# Substitutions in a minibinder against a Clostridium Lar family restriction alleviation protein

Target sequence: MIWIECIKSIASTGKAGKCPYCGNINTDYAHVKVDNENGYLDVWCNECKKMGHISRVRINKEIKNVINLDEVHKVIPKYEITY

Starting binder, 94 residues: NLSLEEKVKIVKKNFHKFNEDEEFAKFLEKVMEELAESGEEDHLEELIDFIQFAAQYSKKRAKRLVKKVLKKAPKRREEIEELLKDYGFKFLLQ

In silico complex, binder last:
Amino acid sequence: MIWIECIKSIASTGKAGKCPYCGNINTDYAHVKVDNENGYLDVWCNECKKMGHISRVRINKEIKNVINLDEVHKVIPKYEITY
Amino acid sequence: NLSLEEKVKIVKKNFHKFNEDEEFAKFLEKVMEELAESGEEDHLEELIDFIQFAAQYSKKRAKRLVKKVLKKAPKRREEIEELLKDYGFKFLLQ
């Protein structure tokens, strides 16, 4: 999982940190709420235009930067998906 | 001849074209049908990821894809439906 350091950074600091491909900090993320308890996490780099997708994320009060599925088109760019 | 794994890599690299490239959309549908017919756990997980990605672009198109996939792989219908429910995508079954 090449995005693992970004995931750790999100959990500890609330920021995605450095891109695993280019090292640039122009990165972002969003947790997507699909229903009351379930969602996923997308993390991306705006320089490389690559993104990671993490399935089966539990959505609770401690999860930062949560959007609804209806908001995805406004927030999440359509970048190349990598793992 | 491309393996299923090679087809999956092509889908992942080009998924951003989903709403704009009808040839890609047809290719994606066929790959999803192959994943569903395989029935291997890893392939079903990949199928669910592709459904999630499609729903990011269009809930309507994602529903249509789910219907086609379930029709093509009737032996896996219950497994796929249960996975969709577990991921919170029950609404795609309506």
């Amino acid at each position: 999982m090449i995005w693992i350091e970004c995931i750790k950074s999100i959990a500890s600091t609330g920021k995605a940190g450095k891109c695993p491909y280019c090292g640039n900090i122009n990165t972002d993320y969003a947790h997507v709420k699909v229903d009351n308890e379930n969602g996923y996490l997308d993390v991306w780099c705006n320089e490389c235009k690559k993104m990671g997708h993490i399935s089966r994320v539990r959505i609770n009060k401690e999860i930062k930067n949560v959007i609804n599925l209806d908001e995805v088109h406004k927030v999440i760019p359509k970048y190349e998906i990598t793992y | 001849n491309l393996s299923l794994e090679e087809k999956v890599k092509i889908v992942k690299k080009n998924f951003h074209k989903f709403n704009e490239d009808e040839e890609f959309a047809k290719f994606l549908e066929k790959v999803m049908e192959e994943l569903a017919e395989s029935g291997e756990e890893d392939h079903l997980e990949e199928l669910i990821d592709f459904i999630q990605f499609a729903a990011q672009y269009s809930k309507k198109r994602a529903k249509r894809l789910v219907k086609k996939v379930l029709k093509k792989a009737p032996k896996r219908r219950e497994e796929i439906e249960e996975l969709l429910k577990d991921y919170g995508f029950k609404f795609l079954l309506q």

The site on this Lar family protein included the strand residues Val34, Tyr40, Met51 and His53, a loop carrying Ser55 and Arg56, the helix around Leu69, and the C-terminal stretch from Lys78 to Tyr83. None of these binders was made or tested, so every structure and binding effect is a prediction.

Each trial was built on and compared with the best design so far, called the reference. Substitutions always refer to the binder.

## Trial 1: p.Tyr87Lys

Tyr87 sat in helix 5 of the starting binder, which could not be placed reliably on the target, so its contacts were unknown. Predicted affinity after p.Tyr87Lys stood below that of the reference. The pose remained uncertain, leaving no structural explanation for the cost of trading a ring for a flexible, charged side chain.

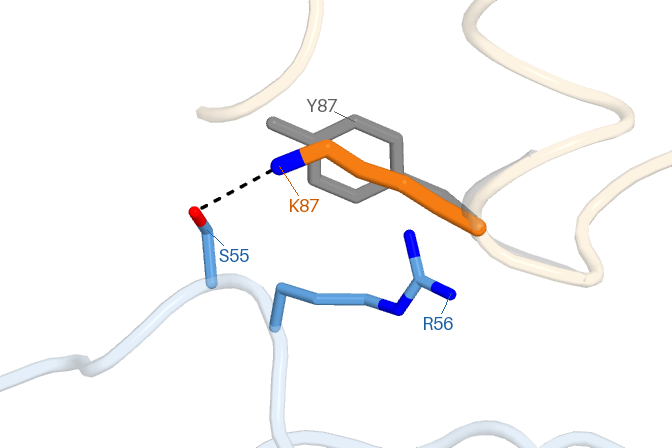
Close-up of p.Tyr87Lys with target Ser55 and Arg56, showing the old side chain in gray, the new one in orange and target residues in blue. Throughout, dashed lines are the polar contacts of just the one model drawn; the text goes by what most predictions agree on, which may be fewer bonds.

## Trial 2: p.Phe91Pro

Phe91, in helix 6, likewise had no dependable contacts. When p.Phe91Pro went into the binder, predicted affinity fell. Again no clear pose emerged. Proline lacks a backbone NH and may have disturbed the helix.

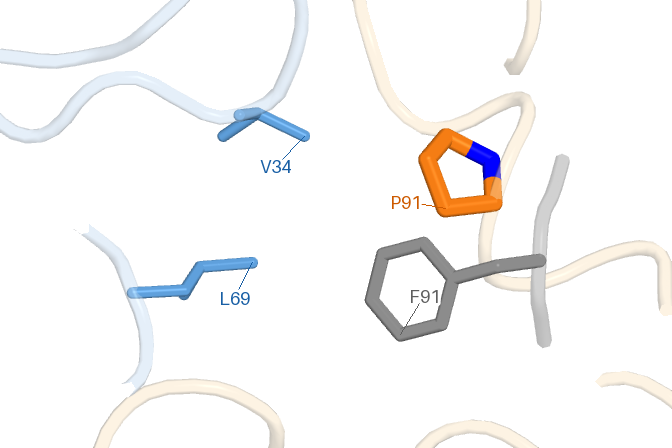
Close-up of p.Phe91Pro with target Val34 and Leu69.

## Trial 3: p.Tyr87Pro

This trial returned to Tyr87, whose partners were still unknown. In comparison to the reference, the proline variant showed a loss of predicted affinity, and its placement stayed unresolved. Since lysine had also fared worse, losing tyrosine may have mattered as well as any helix strain. The starting design remained the reference.

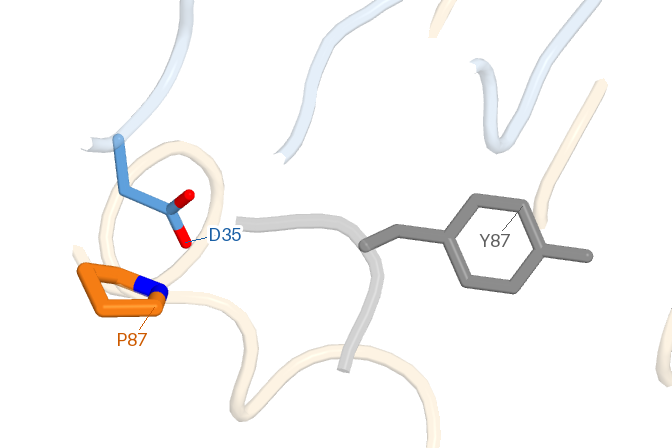
Close-up of p.Tyr87Pro with target Asp35, with the old binder laid onto the new pose.

## Trial 4: p.His16Trp

His16, in helix 1, had no assignable partner either. With p.His16Trp, the binder was predicted to outperform the reference, and the substitution was kept.

A credible pose now appeared, with Trp16 against target Lys78. The hydrocarbon part of a lysine makes a good resting surface for a broad indole ring, which plausibly helped anchor helix 1.

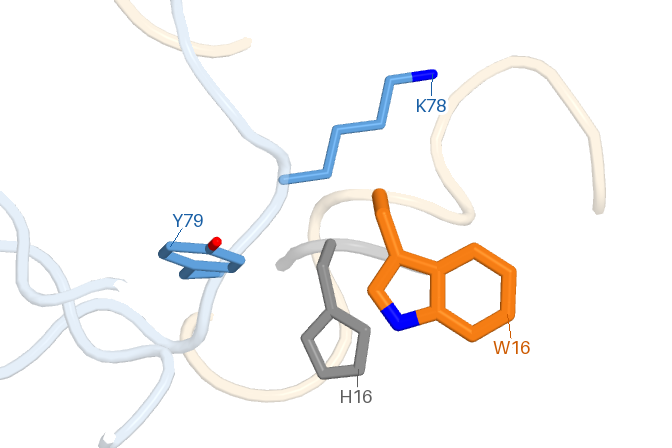
Close-up of p.His16Trp with target Lys78 and Tyr79.

## Trial 5: p.Gln56Gly

Binder Gln56, in helix 3, hydrogen-bonded to target Tyr40 and packed against both that ring and target Val72. Computed affinity after p.Gln56Gly stood far above that of the reference, and glycine was carried forward.

Gly56 only grazed target Tyr40, Leu69, Val72 and His73. Binder Gln52 now lay against Tyr40 while binder Phe89 left it, and Trp16 gained a hydrogen bond to the backbone of target Tyr79. Removing the side chain probably let the binder settle more comfortably. A residue can make a hydrogen bond and still be in the way.

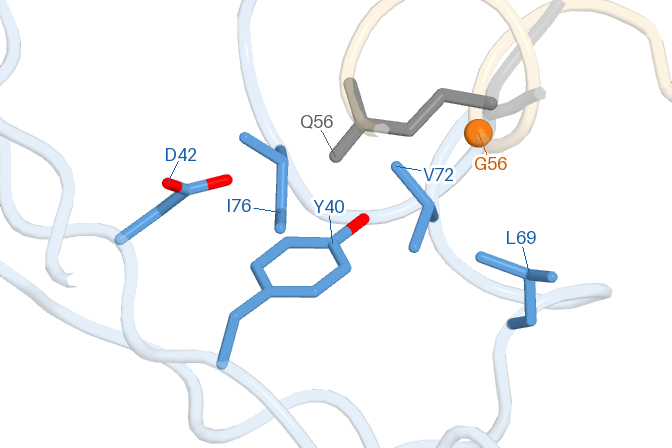
Close-up of p.Gln56Gly with target Tyr40, Asp42, Leu69, Val72 and Ile76.

## Trial 6: p.Lys13Arg, p.Glu46Arg and p.Asp86Thr

Lys13 in helix 1 rested on target Glu80, and Glu46 in helix 3 hydrogen-bonded to target Tyr83. Asp86 in helix 5 held target Arg56 through a salt bridge and a backbone hydrogen bond. With all three substitutions in, predicted affinity dropped, so they were discarded.

Binder Arg13 and Glu20 formed salt bridges with target Glu80 and Lys78, respectively. However, Arg46 only packed on Tyr83, and neutral Thr86 kept just the backbone bond. Binder Phe15 also left target Ile81, and Trp16 lost its bond to Tyr79. The new charge pairs apparently could not cover these losses, though no single substitution can be blamed.

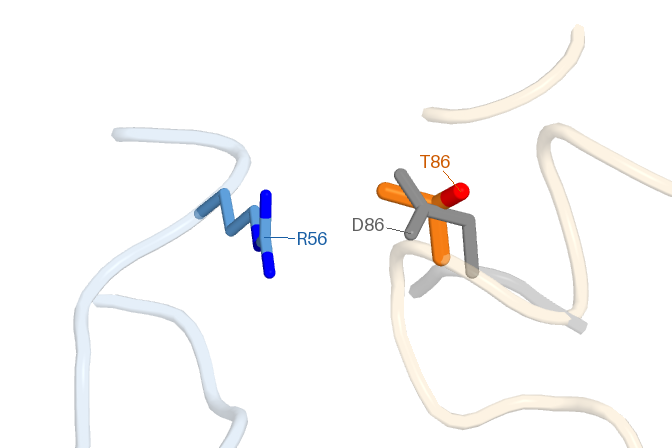
Close-up of p.Asp86Thr with target Arg56.

## Trial 7: p.Asp86Glu, p.Tyr87Thr and p.Phe89Ile

Beside Asp86 and its hold on target Arg56, Tyr87 lay across target Ser55 and Arg56, while Phe89 in helix 6 touched target Val34. Relative to the reference, this variant showed a large loss of modelled affinity and was set aside.

Glu86 kept the salt bridge but not the backbone bond, Thr87 reached only Arg56, and Ile89 stayed on Val34. Trp16 again lost its bond to Tyr79. New salt bridges elsewhere did not rescue the design. Replacing two rings with β-branched residues, which suit helices less well, may have contributed.

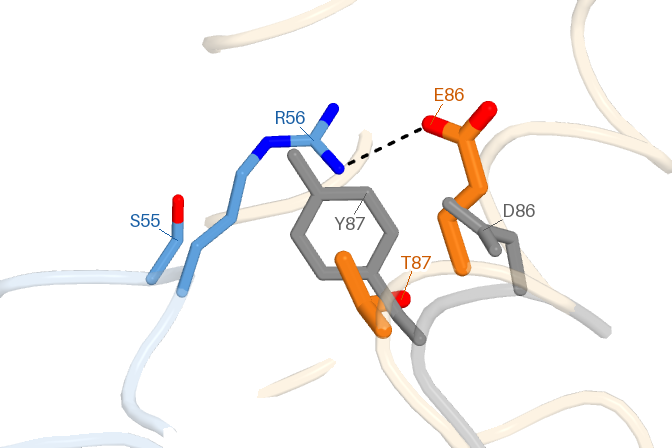
Close-up of p.Tyr87Thr and p.Asp86Glu with target Ser55 and Arg56.

## Trial 8: p.Tyr57Asp

Tyr57, in helix 3, leaned on target Lys78. The binder carrying p.Tyr57Asp was predicted to do better than the reference and replaced it.

Asp57 formed a salt bridge with Lys78, although binder Asp49 lost its hydrogen bond to target Ser55. With Trp16 already packing on that lysine, a partner for its positive charge was probably more useful than another ring.

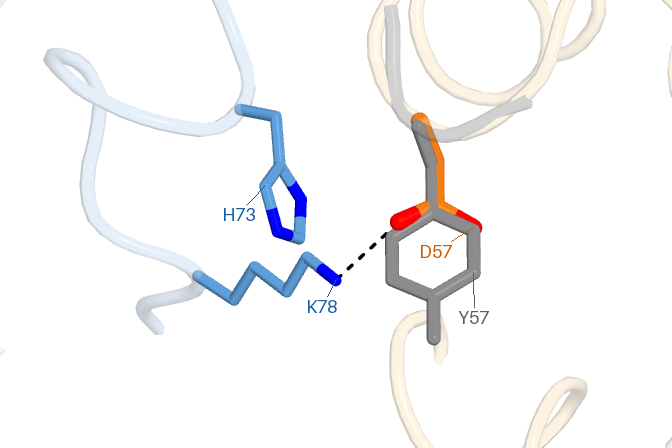
Close-up of p.Tyr57Asp with target His73 and Lys78.

## Trial 9: p.Glu37Lys, p.Glu78Lys and p.Phe89Trp

Binder Glu37 in helix 2 and Glu78 in helix 5 had no lasting contact with the target, while Phe89 touched target Val34. Expected affinity after these substitutions stood about level with that of the reference, which was retained.

Neither new lysine engaged the target. Trp89 spread across target Val34, Tyr40 and Leu69, but binder Gln52 came off Tyr40 and Phe91 came off Leu69. The larger ring may simply have traded contacts with its neighbours, or the charge reversals may have masked a benefit.

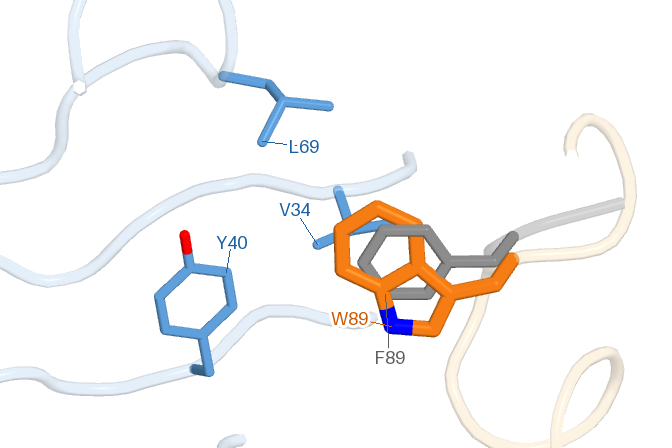
Close-up of p.Phe89Trp with target Val34, Tyr40 and Leu69.

## Trial 10: p.Trp16Asn, p.Gly56Arg and p.Phe89Leu

Trp16 packed on target Lys78 and bonded to the Tyr79 backbone, Gly56 skimmed the surface around target Tyr40 and Val72, and Phe89 met target Val34. Once these substitutions went in, predicted affinity fell sharply, and none was kept.

Locally, things looked reasonable. Asn16 preserved tryptophan's contacts and added target Ile81, while Leu89 stayed on Val34. The binder's new Arg56 packed on Tyr40 and Val72 and paired with target Asp42. Yet binder Lys12 lost its packing and backbone-to-backbone hydrogen bond with Ile81, and Lys13 left target Glu80. Renewed bulk at 56, a smaller anchor at 16, or both may have shifted helix 1.

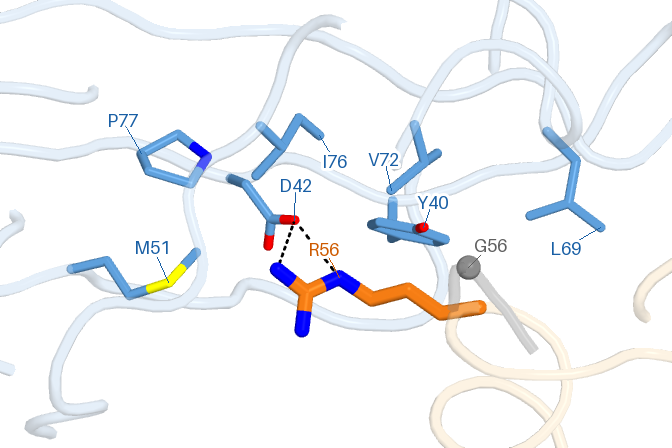
Close-up of p.Gly56Arg with target Tyr40, Asp42, Met51, Leu69, Val72, Ile76 and Pro77.

## Trial 11: p.Phe18Ala, p.Lys71Arg and p.Phe89Trp

Phe18 in helix 1 and Lys71 in helix 4 made no persistent target contact, and Phe89 still sat on target Val34. Compared with the reference, this binder showed a gain in predicted affinity, so all three substitutions were carried forward.

Ala18 and Arg71 stayed clear of the target. Trp89 again covered target Val34, Tyr40 and Leu69, this time without losses elsewhere, and binder Asp49 regained its bond to target Ser55. Fuller coverage of that hydrophobic patch is a tempting explanation, but tryptophan was never tried alone and the trial 9 combination had only broken even.

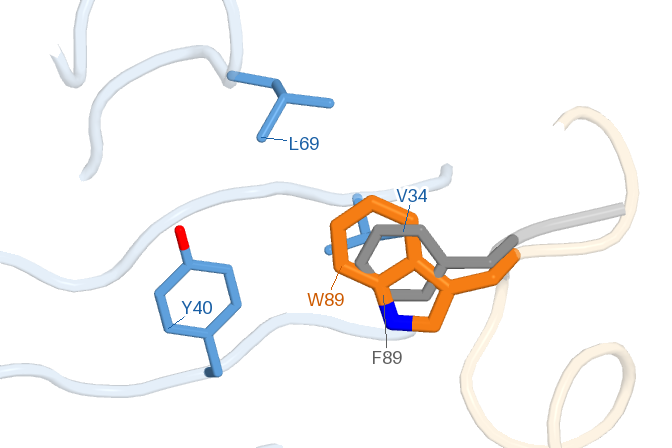
Close-up of p.Phe89Trp with target Val34, Tyr40 and Leu69.

## Trial 12: p.Lys59Leu

Lys59, in helix 4, packed on target Leu69 and formed a salt bridge with target Asp70. With p.Lys59Leu, the binder was predicted to perform much like the reference, and lysine stayed.

Leu59 had no charge for Asp70 and only brushed Leu69. That salt bridge was evidently dispensable in the model, perhaps because exposed charge pairs compete with water.

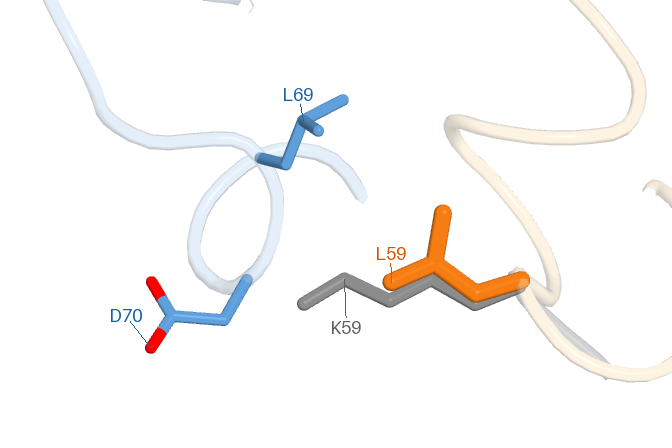
Close-up of p.Lys59Leu with target Leu69 and Asp70.

## Trial 13: p.Glu46Arg, p.Phe53Ala and p.Tyr87Leu

Glu46 bonded to and packed on target Tyr83. Binder Phe53, in helix 3, nestled among target Met51, His53, Ile81 and Tyr83, while Tyr87 covered target Ser55 and Arg56. Predicted affinity after these substitutions stood far below that of the reference, and they were dropped.

Arg46 retained both interactions with Tyr83, but Ala53 made no stable contact and Leu87 touched only Arg56. Binder Asp86 also switched its backbone bond from Arg56 to target Asn38. The cavity left by the phenyl ring is the likeliest cause, although the other substitutions could share responsibility.

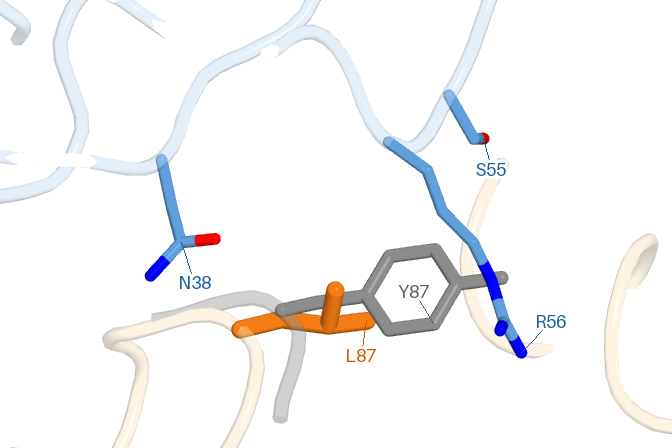
Close-up of p.Tyr87Leu with target Asn38, Ser55 and Arg56.

## Trial 14: p.Lys12Glu, p.Glu46Gln and p.Phe50Gln

Lys12, in helix 1, packed on target Ile81 and Tyr83 and shared a backbone hydrogen bond with Ile81. Glu46 held Tyr83, which Phe50 in helix 3 touched lightly. When these substitutions were introduced, computed affinity declined, leaving the reference unchanged.

Glu12 preserved the lysine's contacts, but neither glutamine engaged the target. Binder Asp49 and Phe53 lost their packing on Tyr83, and Phe53 also left target Met51. The loss probably came from loosening around Tyr83, though the charge reversal at 12 cannot be excluded.

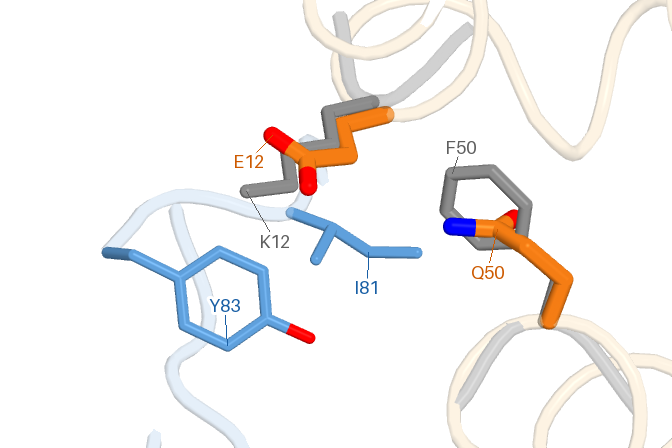
Close-up of p.Lys12Glu and p.Phe50Gln with target Ile81 and Tyr83.

## Trial 15: p.Phe15Leu

Phe15, in helix 1, packed against target Ile81. Next to the reference, the binder carrying p.Phe15Leu showed a steep loss of predicted affinity and was not kept.

Leu15 still touched Ile81, but its neighbours rearranged. Trp16 picked up target Met51 and Ile81, Lys12 gave up Ile81 and made a backbone bond to target Tyr83, and Lys13 left target Glu80. The smaller side chain seemingly failed to hold helix 1 in position against the target strand.

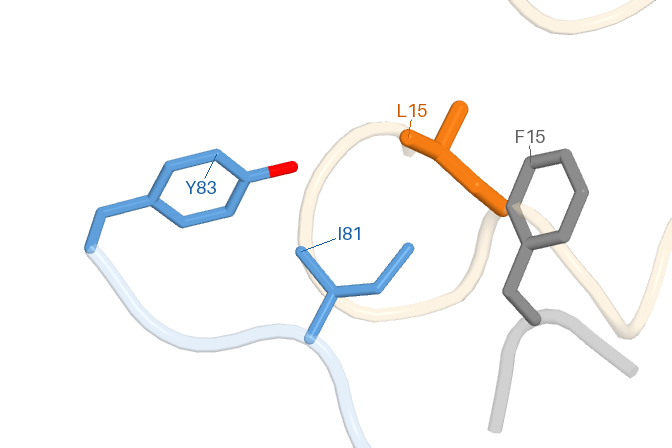
Close-up of p.Phe15Leu with target Ile81 and Tyr83.

## Trial 16: p.Phe15Met

Here the same Phe15, resting on target Ile81, became a flexible methionine. This binder was predicted to underperform the reference by a wide margin, so phenylalanine stayed.

Met15 reached Ile81, but once more Trp16 moved onto that residue and Lys12 stopped packing on it. Binder Asp49 also lost packing on target Tyr83, and Phe53 on target Met51. Together, the leucine and methionine results suggest that the ring's size and rigid shape mattered beyond hydrophobicity alone.

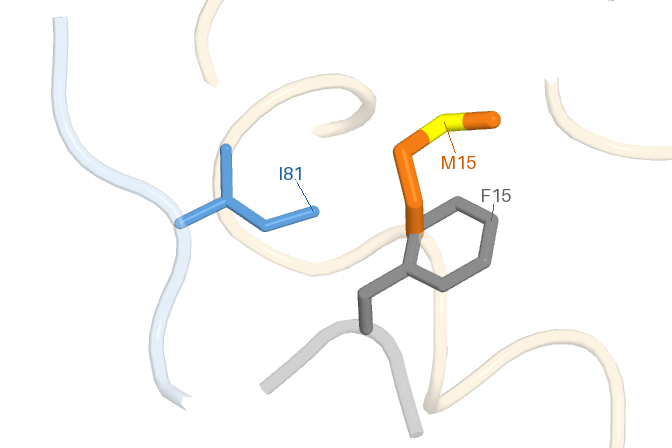
Close-up of p.Phe15Met with target Ile81.

## The final design and what this target wants

The best design came from trial 11 and carried p.His16Trp, p.Phe18Ala, p.Gln56Gly, p.Tyr57Asp, p.Lys71Arg and p.Phe89Trp. It had a confidently modelled interface and was predicted to bind far better than the start.

Final sequence: NLSLEEKVKIVKKNFWKANEDEEFAKFLEKVMEELAESGEEDHLEELIDFIQFAAGDSKKRAKRLVKKVLRKAPKRREEIEELLKDYGWKFLLQ

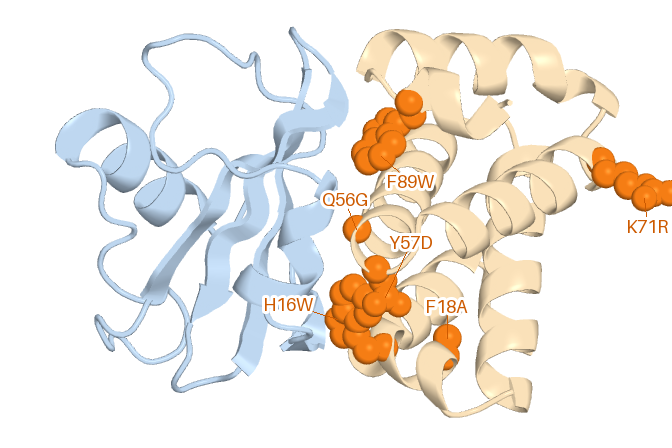
The whole final complex, with the target in pale blue, the binder in pale orange and side chains that differ from the start as orange spheres.

The predictions favor aromatic packing along the target's C-terminal stretch: binder Phe15 on Ile81 and Trp16 on Lys78, with an acidic residue at binder position 57 to meet that lysine's charge. They also favor glycine at binder position 56, facing target Tyr40 and Val72. These preferences have the firmest support, since each rests on single substitutions.

With less certainty, the models favor binder Phe53 amid target Met51, His53, Ile81 and Tyr83, and binder Glu46 and Asp49 bonding to Tyr83. Binder Gln52, Asp86 and Tyr87 hold the target's Ser55–Arg56 loop, and Trp89 suits the patch formed by target Val34, Tyr40 and Leu69. Position 59 accepted either lysine or leucine.

The predictions argue against aliphatic replacements for Phe15, long side chains at 56, removing the rings at 53 or 87, and proline at 87 or 91. They also give little reason to add salt bridges at the expense of helix 1's fit against target Tyr79 to Ile81.